# Side-chain changes in a nanobody designed against the toxin RelE

The target was the addiction module toxin RelE, from Bacteria candidate phyla.

Target sequence: MNLSYKPQVIKQLKKLPLSEKKKVIRKLELLANDPLTGKQLKGELAGFRSLRVWPYRIIYEISKDEITVYSIAHRQGVYK

Starting nanobody, numbered sequentially along the chain: QVQLQESGGGLVQAGGSLRLSCAASGSIANILMMDWDRQAPGKQRELVATILSSGLPMYADSVKGRFTISRDNAKNTVYLQMNSLKPEDTAVYYCNASLADRYNRSVEYWGQGTQVTVSS

Modelled complex:
Amino acid sequence: MNLSYKPQVIKQLKKLPLSEKKKVIRKLELLANDPLTGKQLKGELAGFRSLRVWPYRIIYEISKDEITVYSIAHRQGVYK
Amino acid sequence: QVQLQESGGGLVQAGGSLRLSCAASGSIANILMMDWDRQAPGKQRELVATILSSGLPMYADSVKGRFTISRDNAKNTVYLQMNSLKPEDTAVYYCNASLADRYNRSVEYWGQGTQVTVSS
Repeated sequence: MNLSYKPQVIKQLKKLPLSEKKKVIRKLELLANDPLTGKQLKGELAGFRSLRVWPYRIIYEISKDEITVYSIAHRQGVYK
Repeated sequence: QVQLQESGGGLVQAGGSLRLSCAASGSIANILMMDWDRQAPGKQRELVATILSSGLPMYADSVKGRFTISRDNAKNTVYLQMNSLKPEDTAVYYCNASLADRYNRSVEYWGQGTQVTVSS
């Protein structure tokens, strides 16, 4: 499954400390192999999914053959 | 130290294809990701594609379906295959390598850039 990303996502990833960066990279790899692994979001964010990498969250959506990553940010910077 | 050498830029007509190469040398064992960025005249540099150390590719929305990033680990070279080129793709394309130093800080190395010009 191909991943695409909004521009801020790679900037966010590059700013993470080494240990956190490695954790997020590993979760992105899992996401690519299992797109349904994140929790479905409800309400105003219906259609998006959230994958936890404490203390961060990966917010993404799935269209038929593609995953789009919108945000990798600290929990307070991510809308539920 | 990491040195990056880009090649493959040039002039091409709209609808055409180009393949950019970025050869990495030096202390490359700790590279976490490599990017292609681009900067058009009068515009800010933008991220185009990223390849993670695992080989997982990621693309900006503006190029998905048209561009493909890949890596040849034996040559320590990352490629950007650019298809269905548009005049809007005209820019200097830069290769970037990101690694963390021993103090857990982000360190980036950039190539000098290669010009891609797409005529209408």

All structures were computed, and every verdict on binding came from a predicted score for the interface, not from a measurement.

## 1. Leu32Glu + Ser106Asn

The first step, Leu32Glu + Ser106Asn, was predicted to be severely damaging to the starting design. Leu32 in CDR1 had rested against the target's Leu18, and Ser106 in CDR3 had hydrogen-bonded to its Lys21. The variant could not be placed reliably on RelE. A carboxylate probably made a poor partner for leucine, although the two changes were not separated.

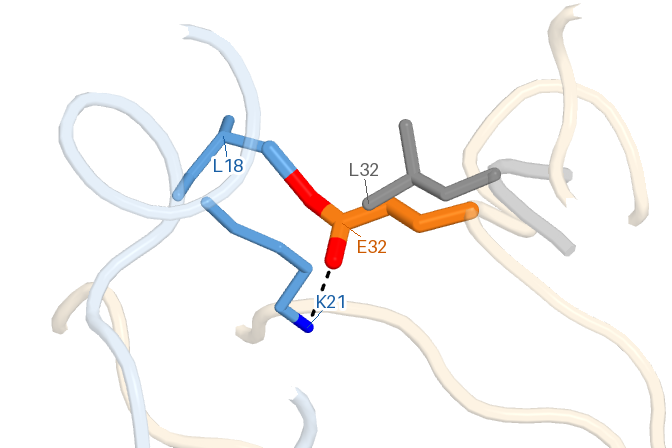
Leu32Glu near target Leu18 and Lys21, with the old side chain in gray, the new one in orange and target residues in blue. Here and below, any dashes link polar atoms that lie close in one sampled model; a bond that most other predictions lack is treated as absent in the text.

## 2. Ser98Gly

With Ser98Gly, the nanobody was far less likely to bind, by the model. This CDR3 serine had only grazed target Lys14, yet no dependable complex emerged without it. So small a contact did not explain the result; glycine may have loosened the loop.

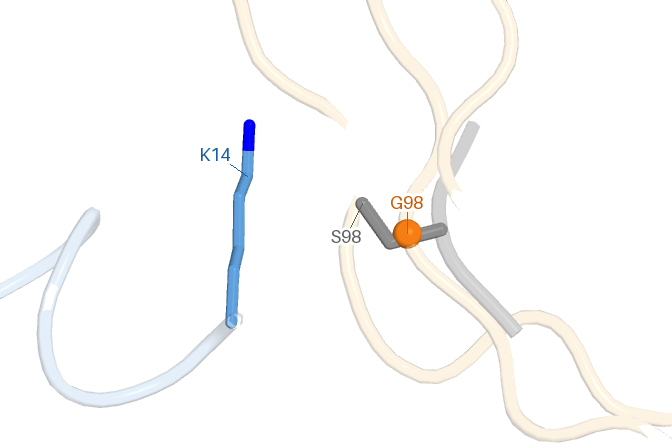
Ser98Gly beside target Lys14.

## 3. Asn96Gln

Asn96Gln was inferior to the starting design by the score. At this CDR3 position, both amides formed a hydrogen bond to target Lys14. Since the bond survived, the cost may have lain in accommodating glutamine's extra methylene group.

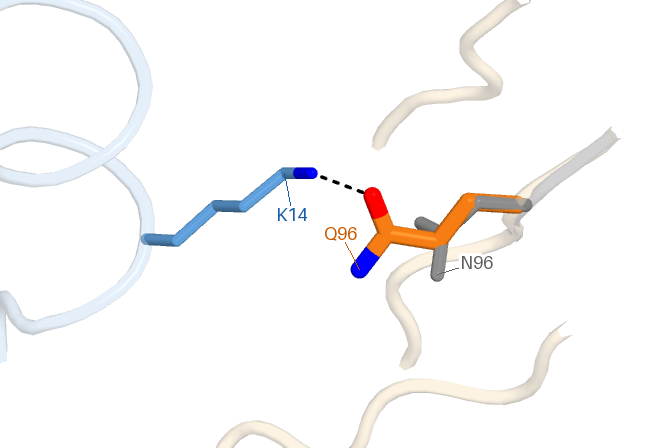
Asn96Gln with target Lys14.

## 4. Ser53Gly

The modelled interface improved with Ser53Gly, which was carried forward in the best design so far. Neither residue at this CDR2 position made lasting contact with RelE, and the binder's nearby Leu56 lost its packing against target Leu3. The contacts therefore did not account for the gain. Glycine permits backbone angles that other residues disfavor, and it may have relaxed the loop.

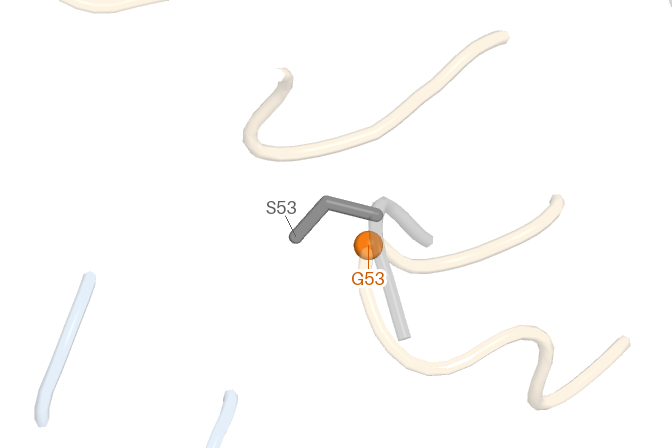
Ser53Gly, with no target residue near enough to be drawn.

## 5. Leu56Lys + Arg105Ile

Leu56Lys + Arg105Ile was far inferior, by the score, to the best design so far. Leu56 in CDR2 had lain against Glu29 and Ala32 on a target helix, whereas Arg105 in CDR3 had scarcely reached target Leu18. The model found no convincing arrangement for the variant. Putting a charge in place of a packed leucine seemed the likelier cause, but neither change was tested alone.

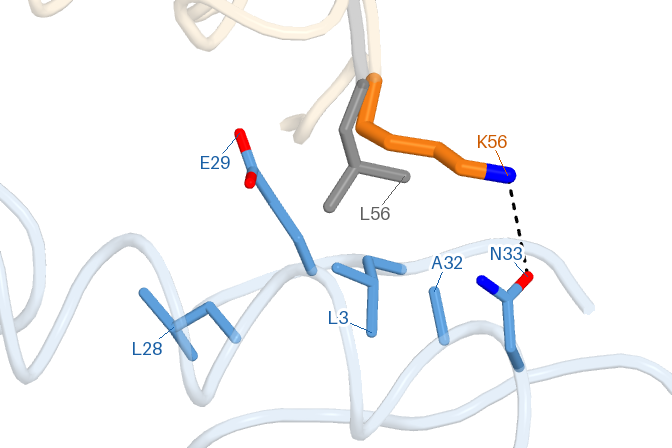
Leu56Lys among target Leu3, Leu28, Glu29 and Ala32.

## 6. Leu52Asp + Glu108Asp

The modelled interface deteriorated sharply with Leu52Asp + Glu108Asp. Leu52 in CDR2 had covered target Ile25 and Leu28, while Glu108 in CDR3 had packed against target Lys14 and formed a salt bridge with it. Afterwards the binding geometry was uncertain. Either change could have contributed, since one brought charge to a hydrophobic patch and the other shortened the reach of a carboxylate.

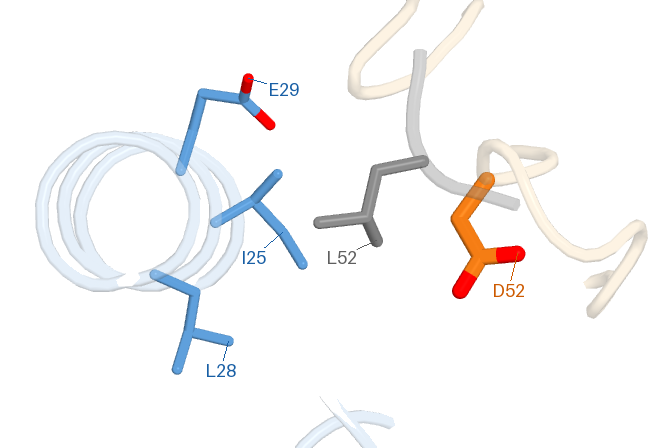
Leu52Asp with target Ile25, Leu28 and Glu29.

## 7. Ser54Ile

Ser54Ile made binding less likely, by the model. The CDR2 serine had nestled against target Glu29 and hydrogen-bonded to it, but isoleucine, which has no hydroxyl to offer, only brushed that residue. The binder's Leu56 also shifted its packing from target Ala32 to Leu3. The missing polar contact was a plausible reason for the decline.

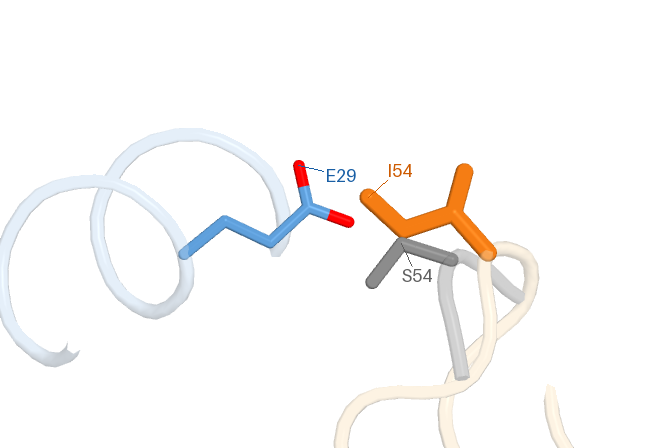
Ser54Ile next to target Glu29.

## 8. Arg105Gly + Glu108Asp

Together, Arg105Gly + Glu108Asp were predicted to be damaging. Binder position 105 remained in marginal contact with target Leu18, but Asp108 lost both the salt bridge and the packing that glutamate had made with target Lys14. This suggested that a negative charge also needed enough length to reach the lysine, although extra flexibility from glycine could not be excluded.

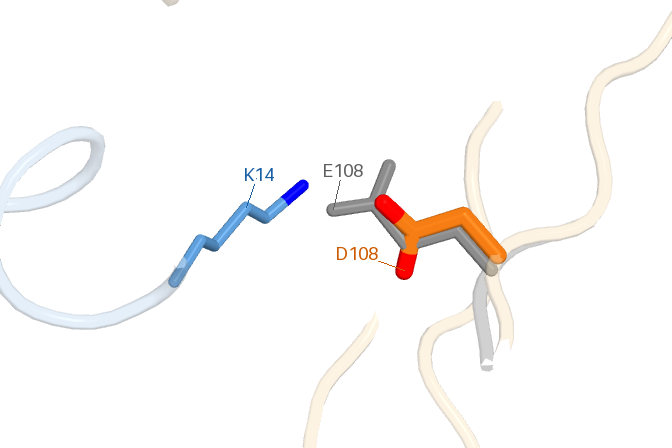
Glu108Asp and target Lys14.

## 9. Leu32Asp + Ser106Asn

By the score, Leu32Asp + Ser106Asn was greatly inferior. In the best design so far, Leu32 had packed against target Leu18 and Lys22, and Ser106 had bonded to target Lys21. As in step 1, no trustworthy complex was obtained. The neighboring lysines might have seemed inviting for an acid, yet neither acid succeeded at binder position 32. Both came with Ser106Asn, however, so the cause remained ambiguous.

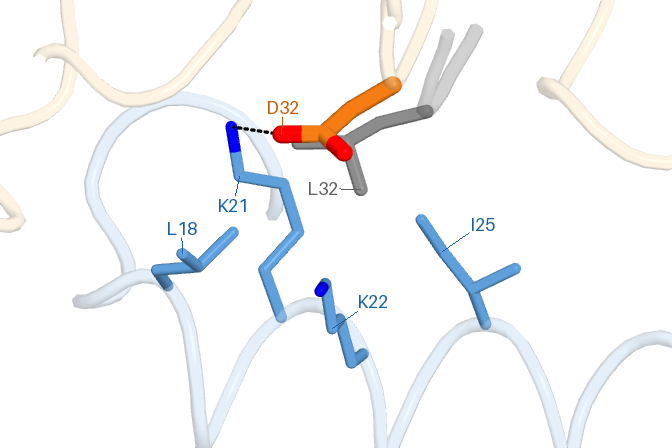
Leu32Asp among target Leu18, Lys21, Lys22 and Ile25.

## 10. Asp35Glu + Leu52Val

Asp35Glu + Leu52Val left the nanobody much less likely to bind, by the model. Asp35 in CDR1 had formed a salt bridge with target Lys14, and the binder's Leu52 had contacted target Ile25 and Leu28. Both changes preserved chemical character, yet the variant had no well-defined position on RelE. A longer acid may have crowded the lysine, or valine may have fallen short of the helix.

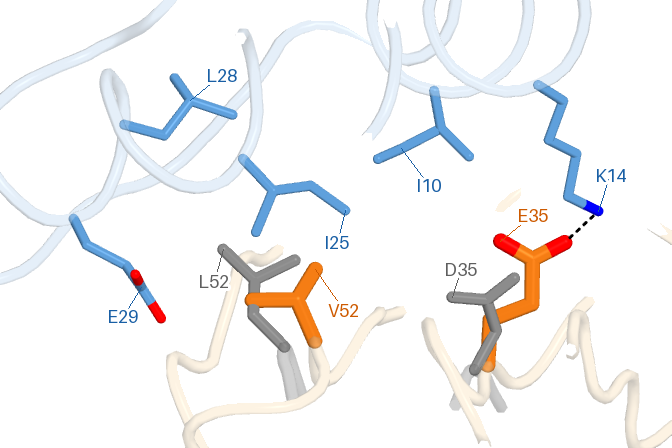
Leu52Val + Asp35Glu with target Ile10, Lys14, Ile25 and Leu28.

## 11. Leu56Ser + Tyr59Trp

The CDR2 pair Leu56Ser + Tyr59Trp was predicted to be highly damaging. Serine gave up leucine's packing against target Glu29 and Ala32, keeping only a glancing contact with the former. Trp59 retained the main-chain hydrogen bonds to Leu3 and Tyr5 in the target's strand. Elsewhere in the binder, Ser54 gained a backbone hydrogen bond to target Glu29, and Asp61 came close to target Glu66. Lost packing and repulsion between Asp61 and Glu66 were both possible causes.

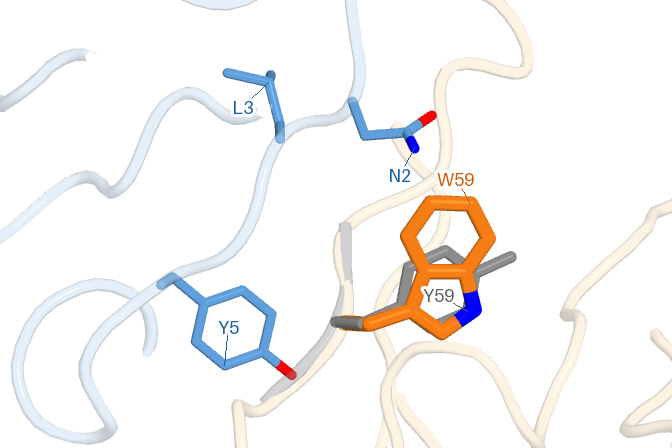
Tyr59Trp alongside target Asn2, Leu3 and Tyr5.

## 12. Leu56Val

Leu56Val was superior by the score and joined Ser53Gly in the best design so far. Valine preserved the packing against target Glu29 and Ala32. That glutamate also gained packing from the binder's Leu52 and a hydrogen bond from the backbone of its Ser54, although binder Thr50 lost its bond to target Tyr5. A shorter side chain that was still hydrophobic may have let CDR2 settle closer to the helix.

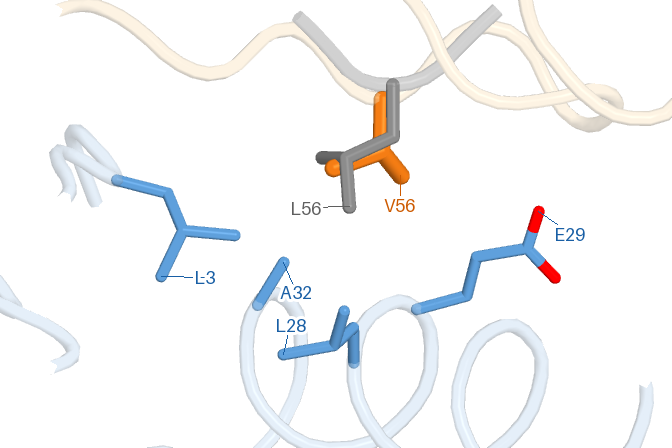
Leu56Val with target Leu3, Leu28, Glu29 and Ala32.

## 13. Ser54Tyr

With Ser54Tyr, the modelled interface deteriorated. Tyrosine kept the packing and the backbone hydrogen bond to target Glu29, but lost serine's side-chain bond. New contacts from binder Leu52 to target Leu28, and from binder Met58 to target Val69, did not compensate. Tyrosine's hydroxyl presumably lay too far from the backbone to replace that of serine.

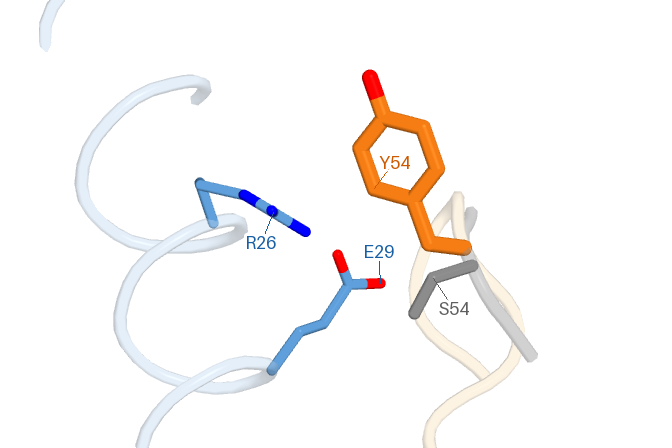
Ser54Tyr near target Arg26 and Glu29.

## 14. Asn96Tyr

Asn96Tyr was far inferior by the score. The ring leaned on target Lys14, replacing asparagine's hydrogen bond. Within CDR3, Glu108 lost its salt bridge and packing with the same lysine, and Asn104 parted from target Leu18. Taken with the milder decline for glutamine, this suggested that there was little spare room around Lys14.

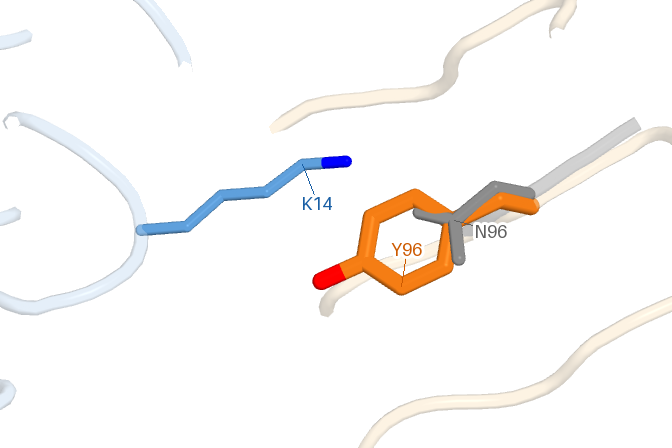
Asn96Tyr beside target Lys14.

## 15. Leu32Ile

The change Leu32Ile was predicted to be damaging. Leucine had by then been resting against target Lys22, whereas isoleucine contacted target Leu18 and Lys21. In CDR2, Leu52 lost its packing with target Glu29, as did Val56 with target Ala32. Because the two side chains are isomers, shape was the probable cause: branching nearer the backbone may have altered how the nanobody sat on the helix.

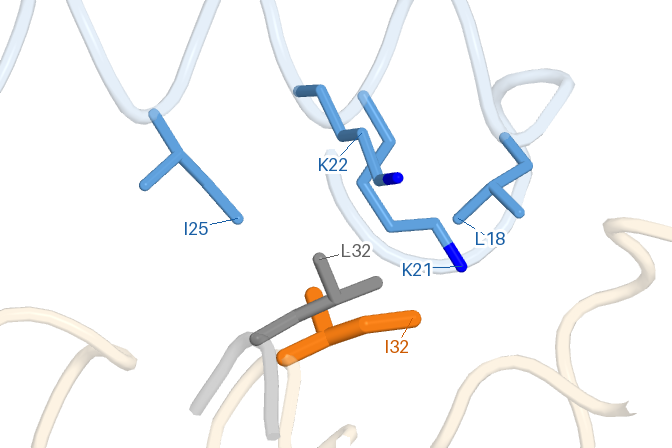
Leu32Ile with target Leu18, Lys21, Lys22 and Ile25.

## 16. Met58Tyr + Tyr59Arg

Met58Tyr + Tyr59Arg was predicted to be advantageous, and both CDR2 changes entered the best design so far. Tyr58 kept methionine's contacts with target Leu3, Tyr5 and Leu28, added Ser4 and Val69, and hydrogen-bonded to the backbone of Leu28. Arg59 maintained the main-chain pairing with target Leu3 and Tyr5 and formed a salt bridge with target Glu66, which lost its bridge to framework Lys64.

The binder's Thr50 regained its hydrogen bond to target Tyr5 and packed against it, while framework Leu47 lost its packing there. Binder Leu52 also regained contact with target Leu28. A ring with a polar tip plausibly suited the largely hydrophobic surface between strand and helix, and arginine suited the nearby acid, but the gain could not be assigned to either alone.

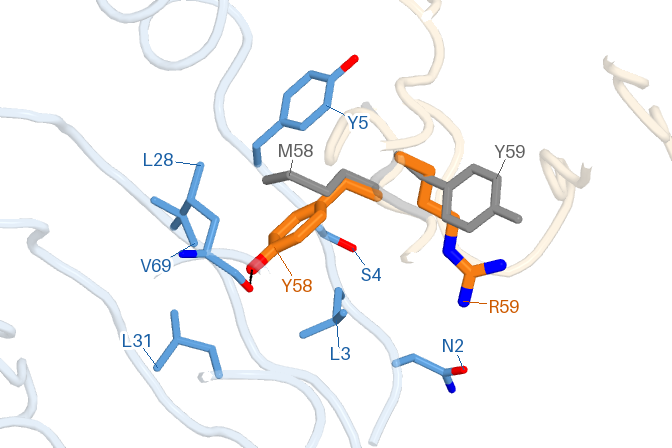
Met58Tyr + Tyr59Arg among target Leu3, Ser4, Tyr5, Leu28 and Val69.

## 17. Gly53Leu + Ser54Asn

By the model, Gly53Leu + Ser54Asn made binding far less likely. The binder's Gly53 had only skimmed target Glu29, while Ser54 had held it through packing and through both backbone and side-chain hydrogen bonds. The variant yielded no credible binding mode. Enlarging two adjacent residues may have distorted this part of CDR2, in keeping with the earlier preference for glycine and serine.

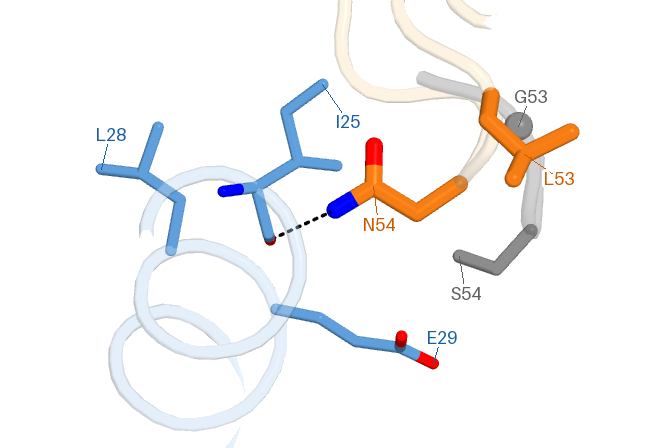
Gly53Leu + Ser54Asn near target Ile25, Leu28 and Glu29.

## 18. Ser54Phe

Ser54Phe was predicted to be severely damaging. Phenylalanine could not supply serine's side-chain hydrogen bond to target Glu29, and the complex was too uncertain for new contacts to be read. Every replacement of this serine had fared worse, which pointed to a need for a small hydrogen-bond donor. The contacts did not show why the penalty exceeded that of tyrosine, which had been tested in an earlier design.

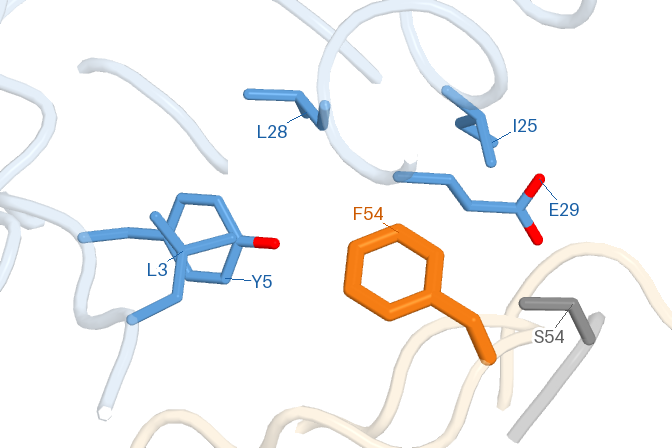
Ser54Phe with target Leu3, Tyr5, Ile25, Leu28 and Glu29.

## 19. Thr50Ile

The modelled interface deteriorated greatly with Thr50Ile. At this CDR2 position, isoleucine still touched target Ile10 but lost threonine's hydrogen bond and packing with target Tyr5. The backbone of framework Ala49 lost its bond to that tyrosine as well. Exchanging a hydroxyl for a larger nonpolar group probably disturbed both the fit and the polar surroundings of Tyr5.

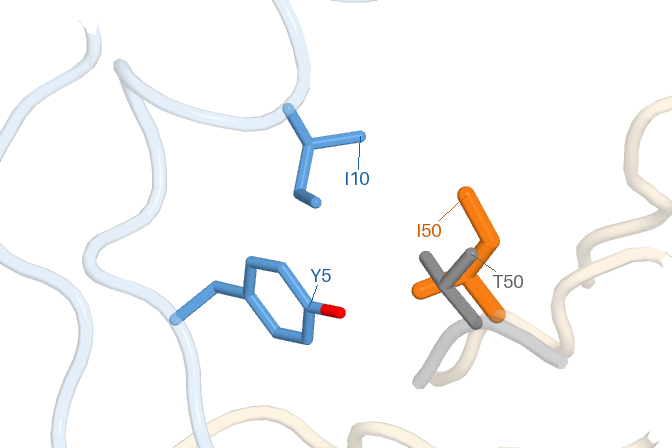
Thr50Ile beside target Tyr5 and Ile10.

## The resulting design and what the predictions favored

The best design overall came from step 16 and carried Ser53Gly + Leu56Val + Met58Tyr + Tyr59Arg. It was far superior to the start by the score, and its interface was predicted with confidence.

Final sequence: QVQLQESGGGLVQAGGSLRLSCAASGSIANILMMDWDRQAPGKQRELVATILGSGVPYRADSVKGRFTISRDNAKNTVYLQMNSLKPEDTAVYYCNASLADRYNRSVEYWGQGTQVTVSS

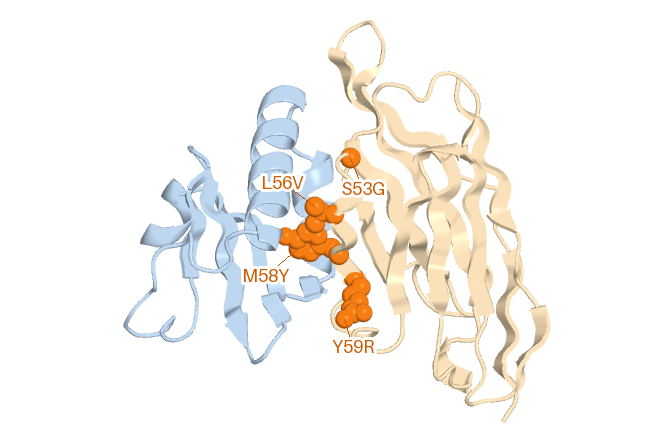
The final complex, with the target in pale blue, the binder in pale orange and the side chains that differ from the start as orange spheres.

The predictions favored a binder whose CDR2 spanned the target's first strand and the helix bearing Leu28 and Glu29. Along the strand, this meant a small hydroxyl-bearing residue at binder position 50 and main-chain pairing at 59, with Tyr58 and Arg59 jointly providing broad packing and a salt bridge to target Glu66. Against the helix, the preferred binder residues were leucine at 52, glycine at 53, a hydrogen-bonding serine at 54 and a compact hydrophobic valine at 56. Target Lys14 formed another anchor, best served by the binder's original Asp35, Asn96 and Glu108, while binder Leu32 and Ser106 engaged target Leu18, Lys21 and Lys22.

The predictions disfavored added bulk at binder positions 50, 54 and 96, glycine at 98 and isoleucine at 32. On the weaker evidence of paired changes, they also argued against charged or polar replacements at 32, 52 and 56, and against altering the length of the acids that met target Lys14.